# A minibinder on the helical face of an M4 peptidase domain

The surface covered by this 67-residue minibinder belonged to a bacterial Peptidase M4 C-terminal domain-containing protein. Helices formed a largely nonpolar floor, bordered by loops and by polar and charged side chains. Structures and outcomes alike came from prediction, and no affinity was measured.

Target sequence: MNRGALKGPFFYGRRKPLPRNGGVHTNSGIVNKAAYLLSQGGTHYGVSVTGIGRDKMGNIFYRALAYYLTPTANFSQLRAACVQAAADLYGSTSQEVNAVKQAFNAVGVY

Starting binder: DDDDDEVKKMFKRLIRIAKKMKENSDDKEEIDELIEEFIELFKKAKNTEESIDAIIDFAIKLLSFLP

Folding the sequences together gives this model.
Amino acid sequence: MNRGALKGPFFYGRRKPLPRNGGVHTNSGIVNKAAYLLSQGGTHYGVSVTGIGRDKMGNIFYRALAYYLTPTANFSQLRAACVQAAADLYGSTSQEVNAVKQAFNAVGVY
Amino acid sequence: DDDDDEVKKMFKRLIRIAKKMKENSDDKEEIDELIEEFIELFKKAKNTEESIDAIIDFAIKLLSFLP
């Protein structure tokens, strides 16, 4: 599990200890949820996402990772990279670009 | 054969990217474990579809290690 988004490994008093057995609020949970919503569609915290399918989701994430991201990019830069990747592949005004924005909105990444 | 070349190029590129992310990460052992898992799944893939699926899965998991 990646803990780079938090200052130190724990917050005060361990009042909310980090789950060790597969909590879905990890960094992997954020990316996995965005990918799932982009692929399958759905509504998460009241944000609706148009599903575009696994193949298009995979093309977008692969292109973002391979062509746009630096090794030190943060999640907001990941969103931007995915938007650009979708625009390259499907057009800047495409449903796919809109779906990418919806998926990242749904997981709280702007 | 041409599809195999494309997929192998994607595989090699992702490994290179993962190693660069490892250099900048506090989670080096976790990234190494992910790379080993990816190599195993890619070796076990029986067709292009399974190879692409392994690539997608790895890309998504690797992105969780962004700082």
């Amino acid at each position: 599990m990646n803990r780079g988004a938090l200052k130190g490994p724990f917050f005060y008093g361990r009042r909310k200890p980090l789950p060790r057995n597969g909590g879905v609020h990890t960094n992997s949970g954020i990316v996995n949820k965005a990918a799932y919503l982009l692929s399958q569609g759905g509504t998460h915290y009241g944000v609706s996402v148009t599903g575009i399918g696994r193949d298009k989701m995979g093309n977008i994430f692969y292109r973002a990772l391979a062509y746009y991201l630096t090794p030190t990019a943060n999640f907001s830069q990941l969103r931007a990279a995915c938007v650009q990747a979708a625009a390259d592949l499907y057009g800047s005004t495409s449903q796919e670009v809109n779906a990418v924005k919806q998926a990242f909105n749904a997981v709280g990444v702007y | 054969d041409d599809d195999d070349d494309e997929v192998k190029k994607m595989f090699k590129r992702l490994i290179r990217i993962a190693k660069k992310m490892k250099e900048n990460s506090d989670d080096k052992e976790e990234i190494d474990e992910l790379i080993e898992e990816f190599i195993e799944l890619f070796k076990k893939a029986k067709n292009t579809e399974e190879s692409i699926d392994a690539i997608i899965d790895f890309a998504i998991k690797l992105l969780s290690f962004l700082p």

On binder helix 1, M10, L14 and I17 lay along target Y62, L65 and A66, while binder R13 hydrogen-bonded to target Y67. On helix 3, binder I56, I60 and L63 covered the floor, and binder D53 formed a salt bridge with target R54. The binder's tail, L66 and P67, rested around target A73.

## Helix 3 and the approach to helix 2

The first replacement, S64G, removed a serine that lay against target N27 and S28 and hydrogen-bonded to the latter's backbone. Predicted binding to the target was improved, and S64G was carried forward. The glycine only grazed target V24, N27, S28 and V31. Room at this end of helix 3 may have been worth more than the hydrogen bond.

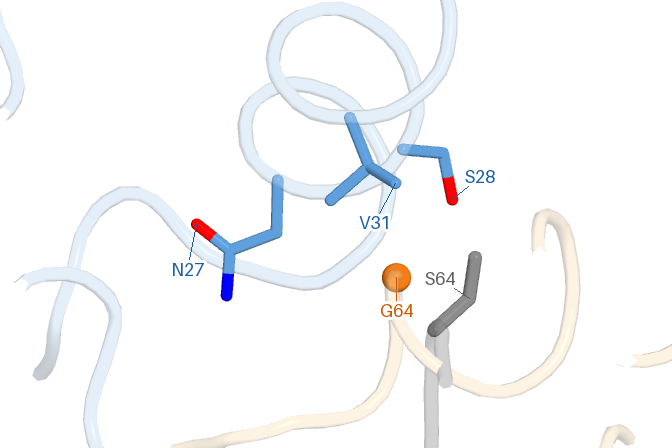
S64G beside target N27, S28 and V31, with the old side chain in gray, the new residue in orange and the target's residues in blue. Each close-up shows one of several predicted models, with close polar atoms joined by dashes; only those that persist from model to model count as bonds in the text.

I55L changed a helix 3 residue that just brushed target Y62. The variant's modelled grip on the target loosened greatly, and isoleucine stayed. The leucine had no lasting target contact. So small a loss hardly explained the result, although the different branching may have disturbed the binder's own packing.

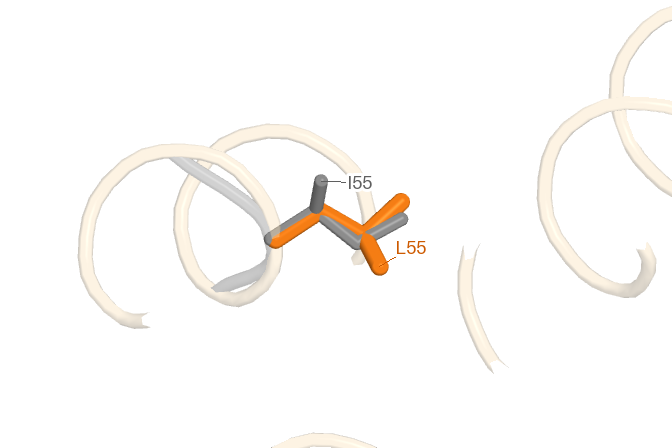
I55L, with the old binder laid onto the new pose and no target residue near enough to draw.

D26R+E30P altered a loop residue and a helix 2 residue, neither in steady contact with the target. When the pair was introduced into the best design so far, predicted binding declined, and both were dropped. Neither new residue engaged the target, but the binder shifted, its I60 gaining target V31 and its F65 losing target V24. Proline might have distorted helix 2, though its effect could not be separated from the arginine's.

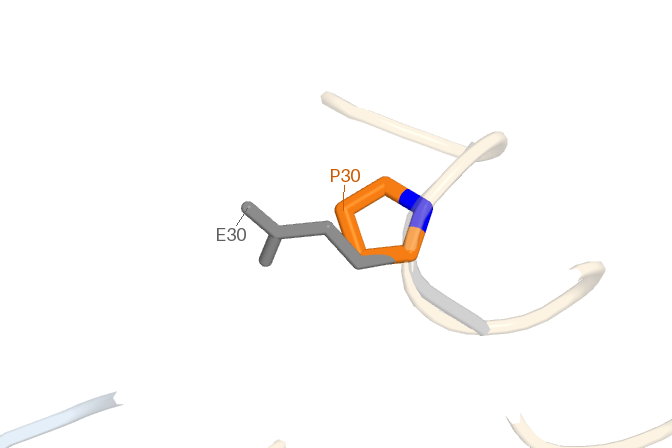
E30P, with the old binder laid onto the new pose and no target residue within drawing range.

## Around target L65 and P71

I17E+L63F changed an isoleucine resting on target L65 and A66 and a leucine seated among target V31, F61, L65 and L78. This variant was predicted to be much the weaker binder and was set aside. In an altered pose, the glutamate met target P71, while the phenylalanine added target L69 to the leucine's partners. Helix 1 gained some contacts around target L65 and A66, but binder R13, L14 and M21 no longer lay against target Y67, Y62 and P71, respectively. A charge on nonpolar surface, an oversized ring, or both could have been responsible.

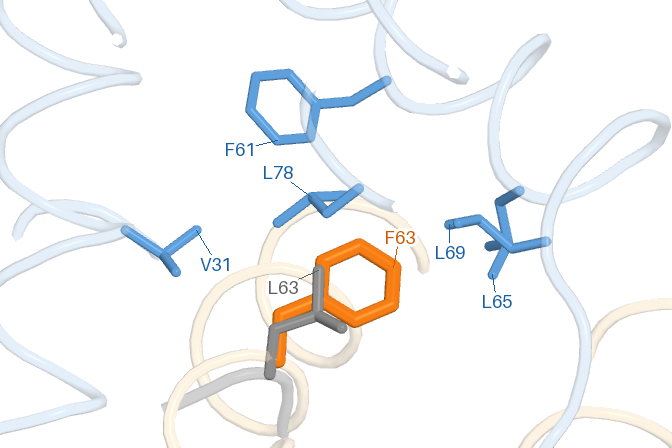
L63F among target V31, F61, L65, L69 and L78, with the old binder laid onto the new pose.

M21W replaced a helix 1 methionine that touched target P71. In this variant, computed recognition of the target was better, and M21W joined S64G. The tryptophan spanned target L65, T70 and P71, suggesting that its broad ring covered surface the methionine had left open. Among other adjustments, binder R13 hydrogen-bonded to target Y67, binder I60 reached target F61, and binder N24 moved from target T72 to P71.

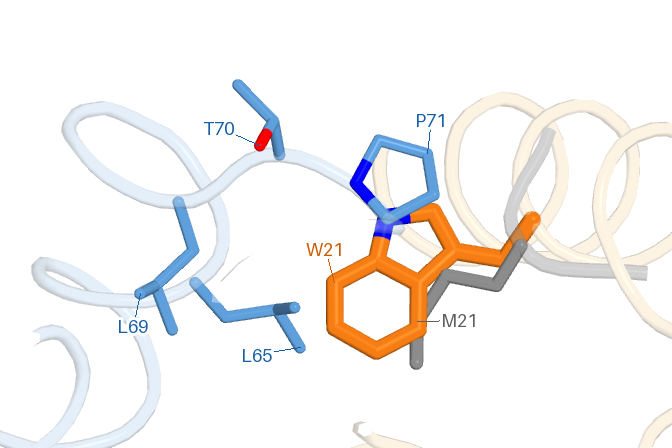
M21W beside target L65, L69, T70 and P71.

R13E+N24H exchanged the arginine bonded to target Y67 and the asparagine on target P71. Predicted binding was preserved, and neither replacement was kept. The histidine still met target P71, but the glutamate only skimmed target Y62, and binder L14 and L62 lost target L65. The arginine's hydrogen bond therefore appeared dispensable.

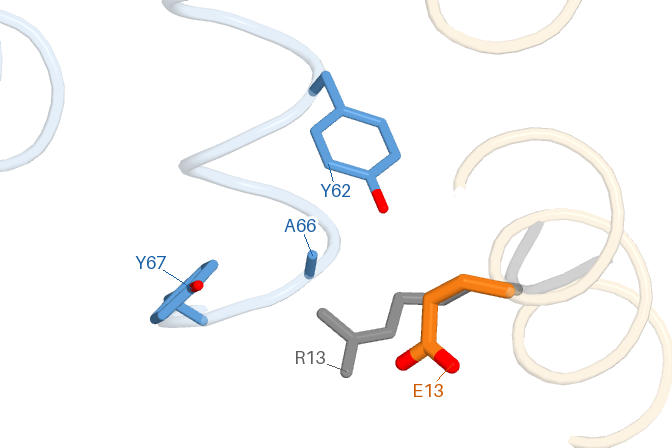
R13E near target Y62, A66 and Y67.

## The binder's tail and the helix 2 edge

E29Q+L66E altered a helix 2 glutamate with no steady partner and the tail leucine lying on target A73 and L78. The modelled grip loosened sharply, and the pair was discarded. The glutamine remained free of the target, and the new glutamate merely brushed target N27. Binder R13 lost its bond to target Y67, and binder I60 left target F61. Trading a nonpolar contact for a charge seemed the likelier cause, though L66E was never tried alone.

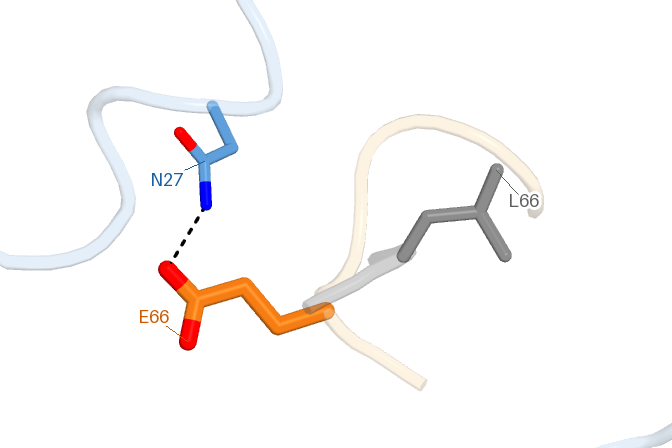
L66E near target N27, with the old binder laid onto the new pose.

E30R reversed the charge of a glutamate that, in the best design so far, formed a salt bridge with target R20. Predicted binding held steady, and the glutamate was retained. The arginine found no regular partner. The bridge was probably worth little, as is common where water competes for exposed charges.

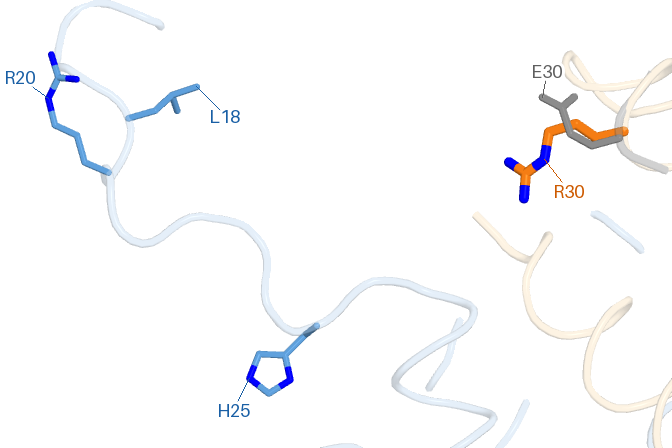
E30R near target L18, R20 and H25.

P67Y replaced the binder's terminal proline, which sat on target T72 and A73. The variant was computed to be the weaker binder, so proline stayed. The tyrosine made only glancing contact with target N27, A73 and F75, and binder R13 lost its hydrogen bond to the target's own Y67. The compact proline ring presumably fitted this loop more closely.

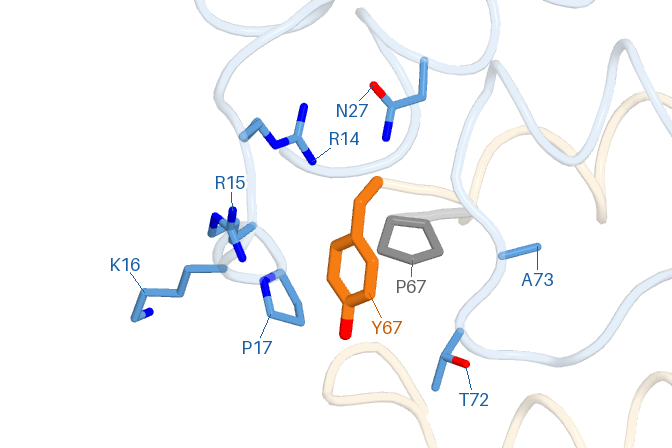
P67Y with target R14, R15, K16, P17, N27, T72 and A73.

E29D shortened a helix 2 side chain that had no steady target contact. Predicted recognition was intact, and the replacement was not adopted. The aspartate also lacked a partner, as might be expected of a position facing solvent.

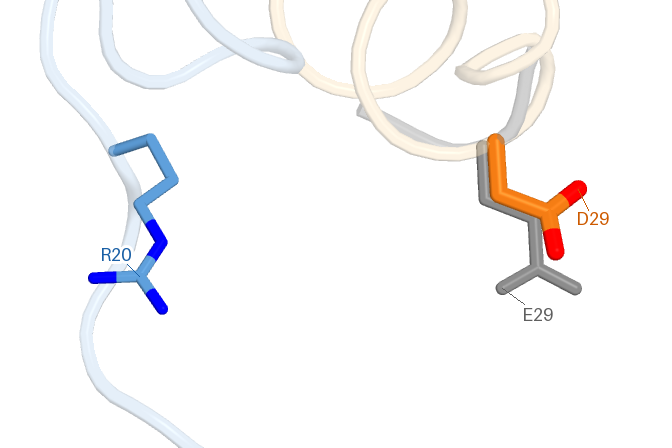
E29D near target R20.

D27E+E30D lengthened a loop residue that grazed target R20 and V24 and shortened the glutamate paired with target R20. Modelled binding was preserved, leaving the best design so far unchanged. Neither new residue held a target contact, again suggesting that the salt bridge contributed little.

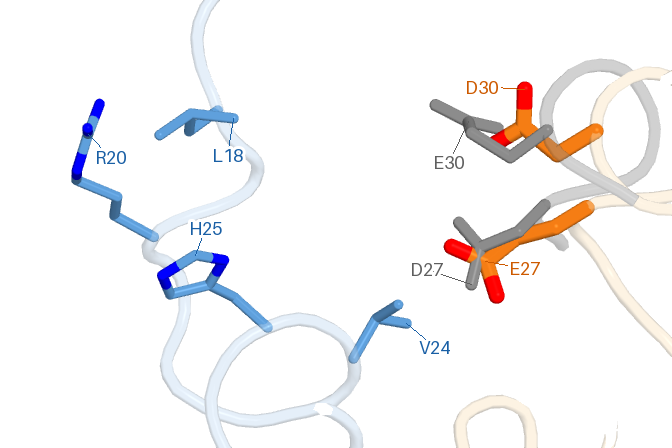
D27E+E30D near target L18, R20, V24 and H25.

## The floor around target F61 and Y62

L14F replaced a helix 1 leucine lying against target Y62 and L65. The predicted grip loosened greatly, and leucine was kept. The phenylalanine touched the same residues, but the pose moved. Binder F65 gained target V24, while binder R13 lost its bond to target Y67 and binder I60 lost target F61. The larger ring may have pushed the binder out of a close fit.

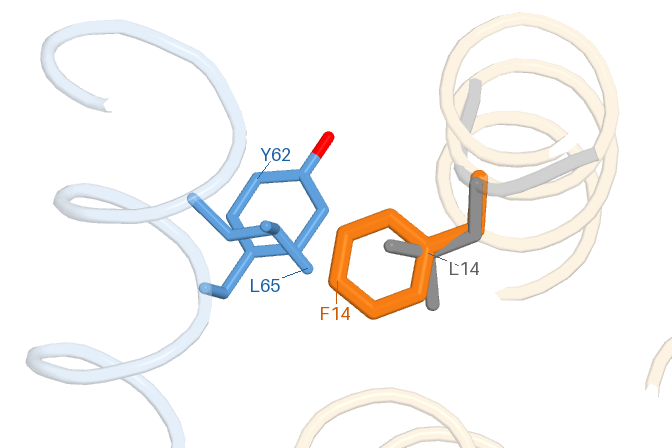
L14F against target Y62 and L65, with the old binder laid onto the new pose.

M10L changed the methionine one turn away, which also rested on target Y62. When it was introduced, computed binding held steady, and it was not carried forward. The leucine touched target F10, F11 and Y62, with a backbone hydrogen bond to the last. Other contacts formed nearby, though binder I60 lost target F61. The added contacts apparently brought no net benefit.

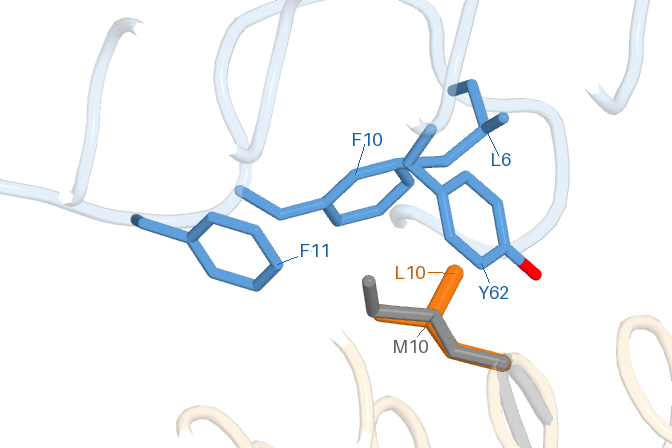
M10L among target L6, F10, F11 and Y62, with the old binder laid onto the new pose.

A59T+L63I changed two helix 3 residues, an alanine that scarcely reached target L65 and the leucine among target V31, F61, L65 and L78. The variant was predicted to be the stronger binder and became the best design so far. In a shifted pose, the threonine lay against target F61, Y62 and L65. The isoleucine kept the leucine's partners and added target L69, which binder W21 now also reached. These small, branched side chains plausibly fitted the floor more snugly, but neither could be credited alone.

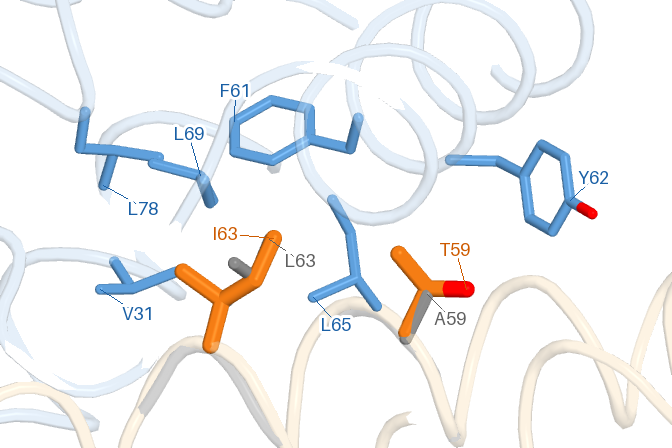
A59T+L63I against target V31, F61, Y62, L65, L69 and L78, with the old binder laid onto the new pose.

## The rim and the middle of helix 3

E30R+F65V altered a glutamate that by then grazed target H25 and a phenylalanine resting on that same histidine. Modelled recognition was intact, and the pair was not kept. The arginine still grazed the histidine and the valine had no steady partner, while binder I60 lost target M57 and binder L66 lost target L78. The aromatic contact at this rim seemed optional.

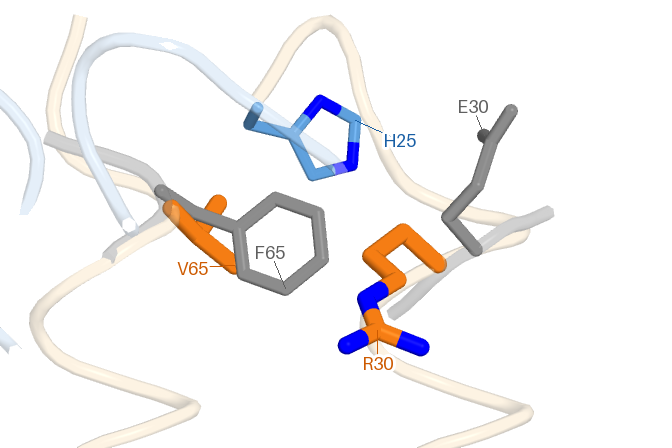
E30R+F65V beside target H25.

N24H, this time alone, replaced the asparagine on target P71. Predicted binding was preserved, and asparagine stayed. The histidine made the same contact, so either polar side chain appeared adequate there.

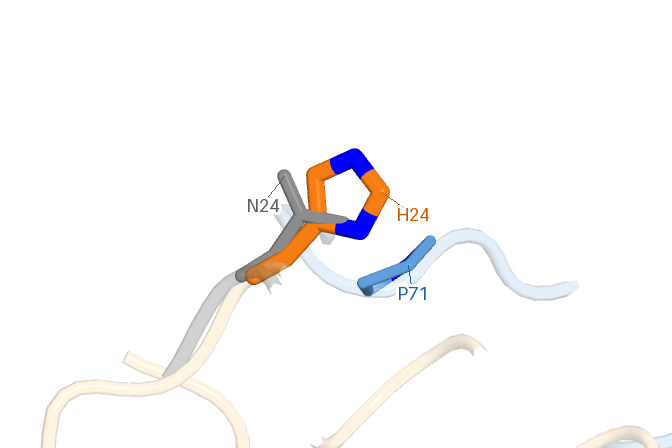
N24H beside target P71.

D57P replaced a helix 3 aspartate that lightly touched target R54. The computed grip neither tightened nor loosened, and the aspartate remained. The proline made no steady target contact. Proline usually strains a helix, and the contacts did not explain why it was tolerated here.

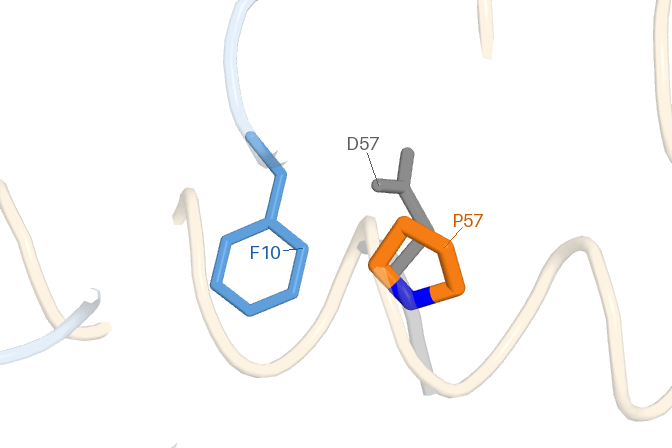
D57P near target F10, with the old binder laid onto the new pose.

I60L changed an isoleucine seated on target N32, A35, M57 and F61. Predicted binding held steady, and the replacement was not adopted. The leucine kept all but target N32, while binder L66 gained target P71. This part of the floor seemed to accept either branching pattern.

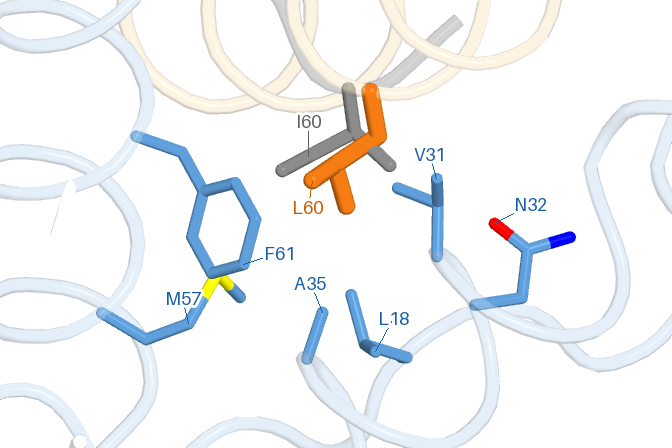
I60L among target L18, V31, N32, A35, M57 and F61.

E6I+I60L combined that same replacement with a change to a helix 1 glutamate that had no steady partner. The variant was predicted to be neither stronger nor weaker and was left aside. The leucine again covered target A35, M57 and F61. The new isoleucine made no lasting contact, probably lying too far from the target to contribute.

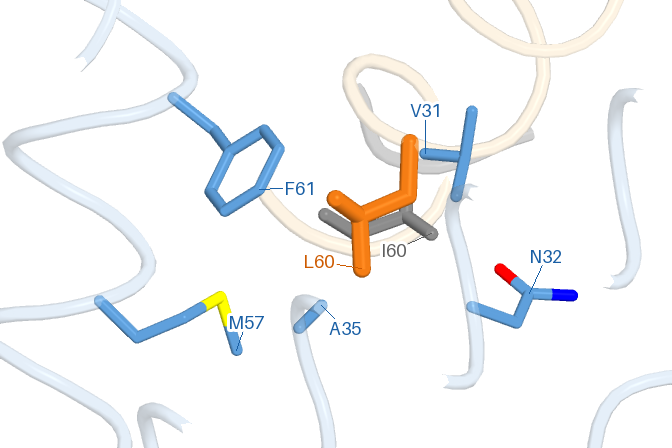
I60L among target V31, N32, A35, M57 and F61.

## The interface as a whole

The best design overall carried M21W+A59T+L63I+S64G. It was predicted to bind far better than the starting design, and its interface was modelled with confidence.

Final binder: DDDDDEVKKMFKRLIRIAKKWKENSDDKEEIDELIEEFIELFKKAKNTEESIDAIIDFTIKLIGFLP

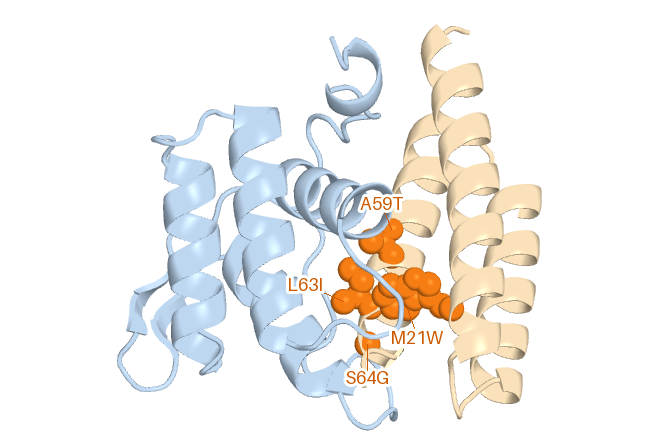
The whole final complex, with the target in pale blue, the binder in pale orange and the side chains that differ from the start as orange spheres.

The predictions favored closely fitted, mostly aliphatic side chains over target F61, Y62 and L65. On the binder, these were leucine at 14, isoleucine at 17, isoleucine or leucine at 60, and T59 together with I63. They also favored a broad aromatic ring at binder position 21 beside target P71, glycine at binder position 64, and a leucine and proline tail near target T72, A73 and L78. Binder D53 and I56 contacted the target in both the starting and final models, but were never varied.

The predictions disfavored larger rings at binder positions 14 and 67, and leucine at 55. They also disfavored the pairs containing I17E and L63F, L66E, or E30P, although no single replacement in those pairs was isolated. Most other changes to the binder's polar rim, including those that broke a salt bridge or hydrogen bond, made little difference. In the models, this target chiefly wanted side chains of matching size and shape on its nonpolar floor and the adjoining loop.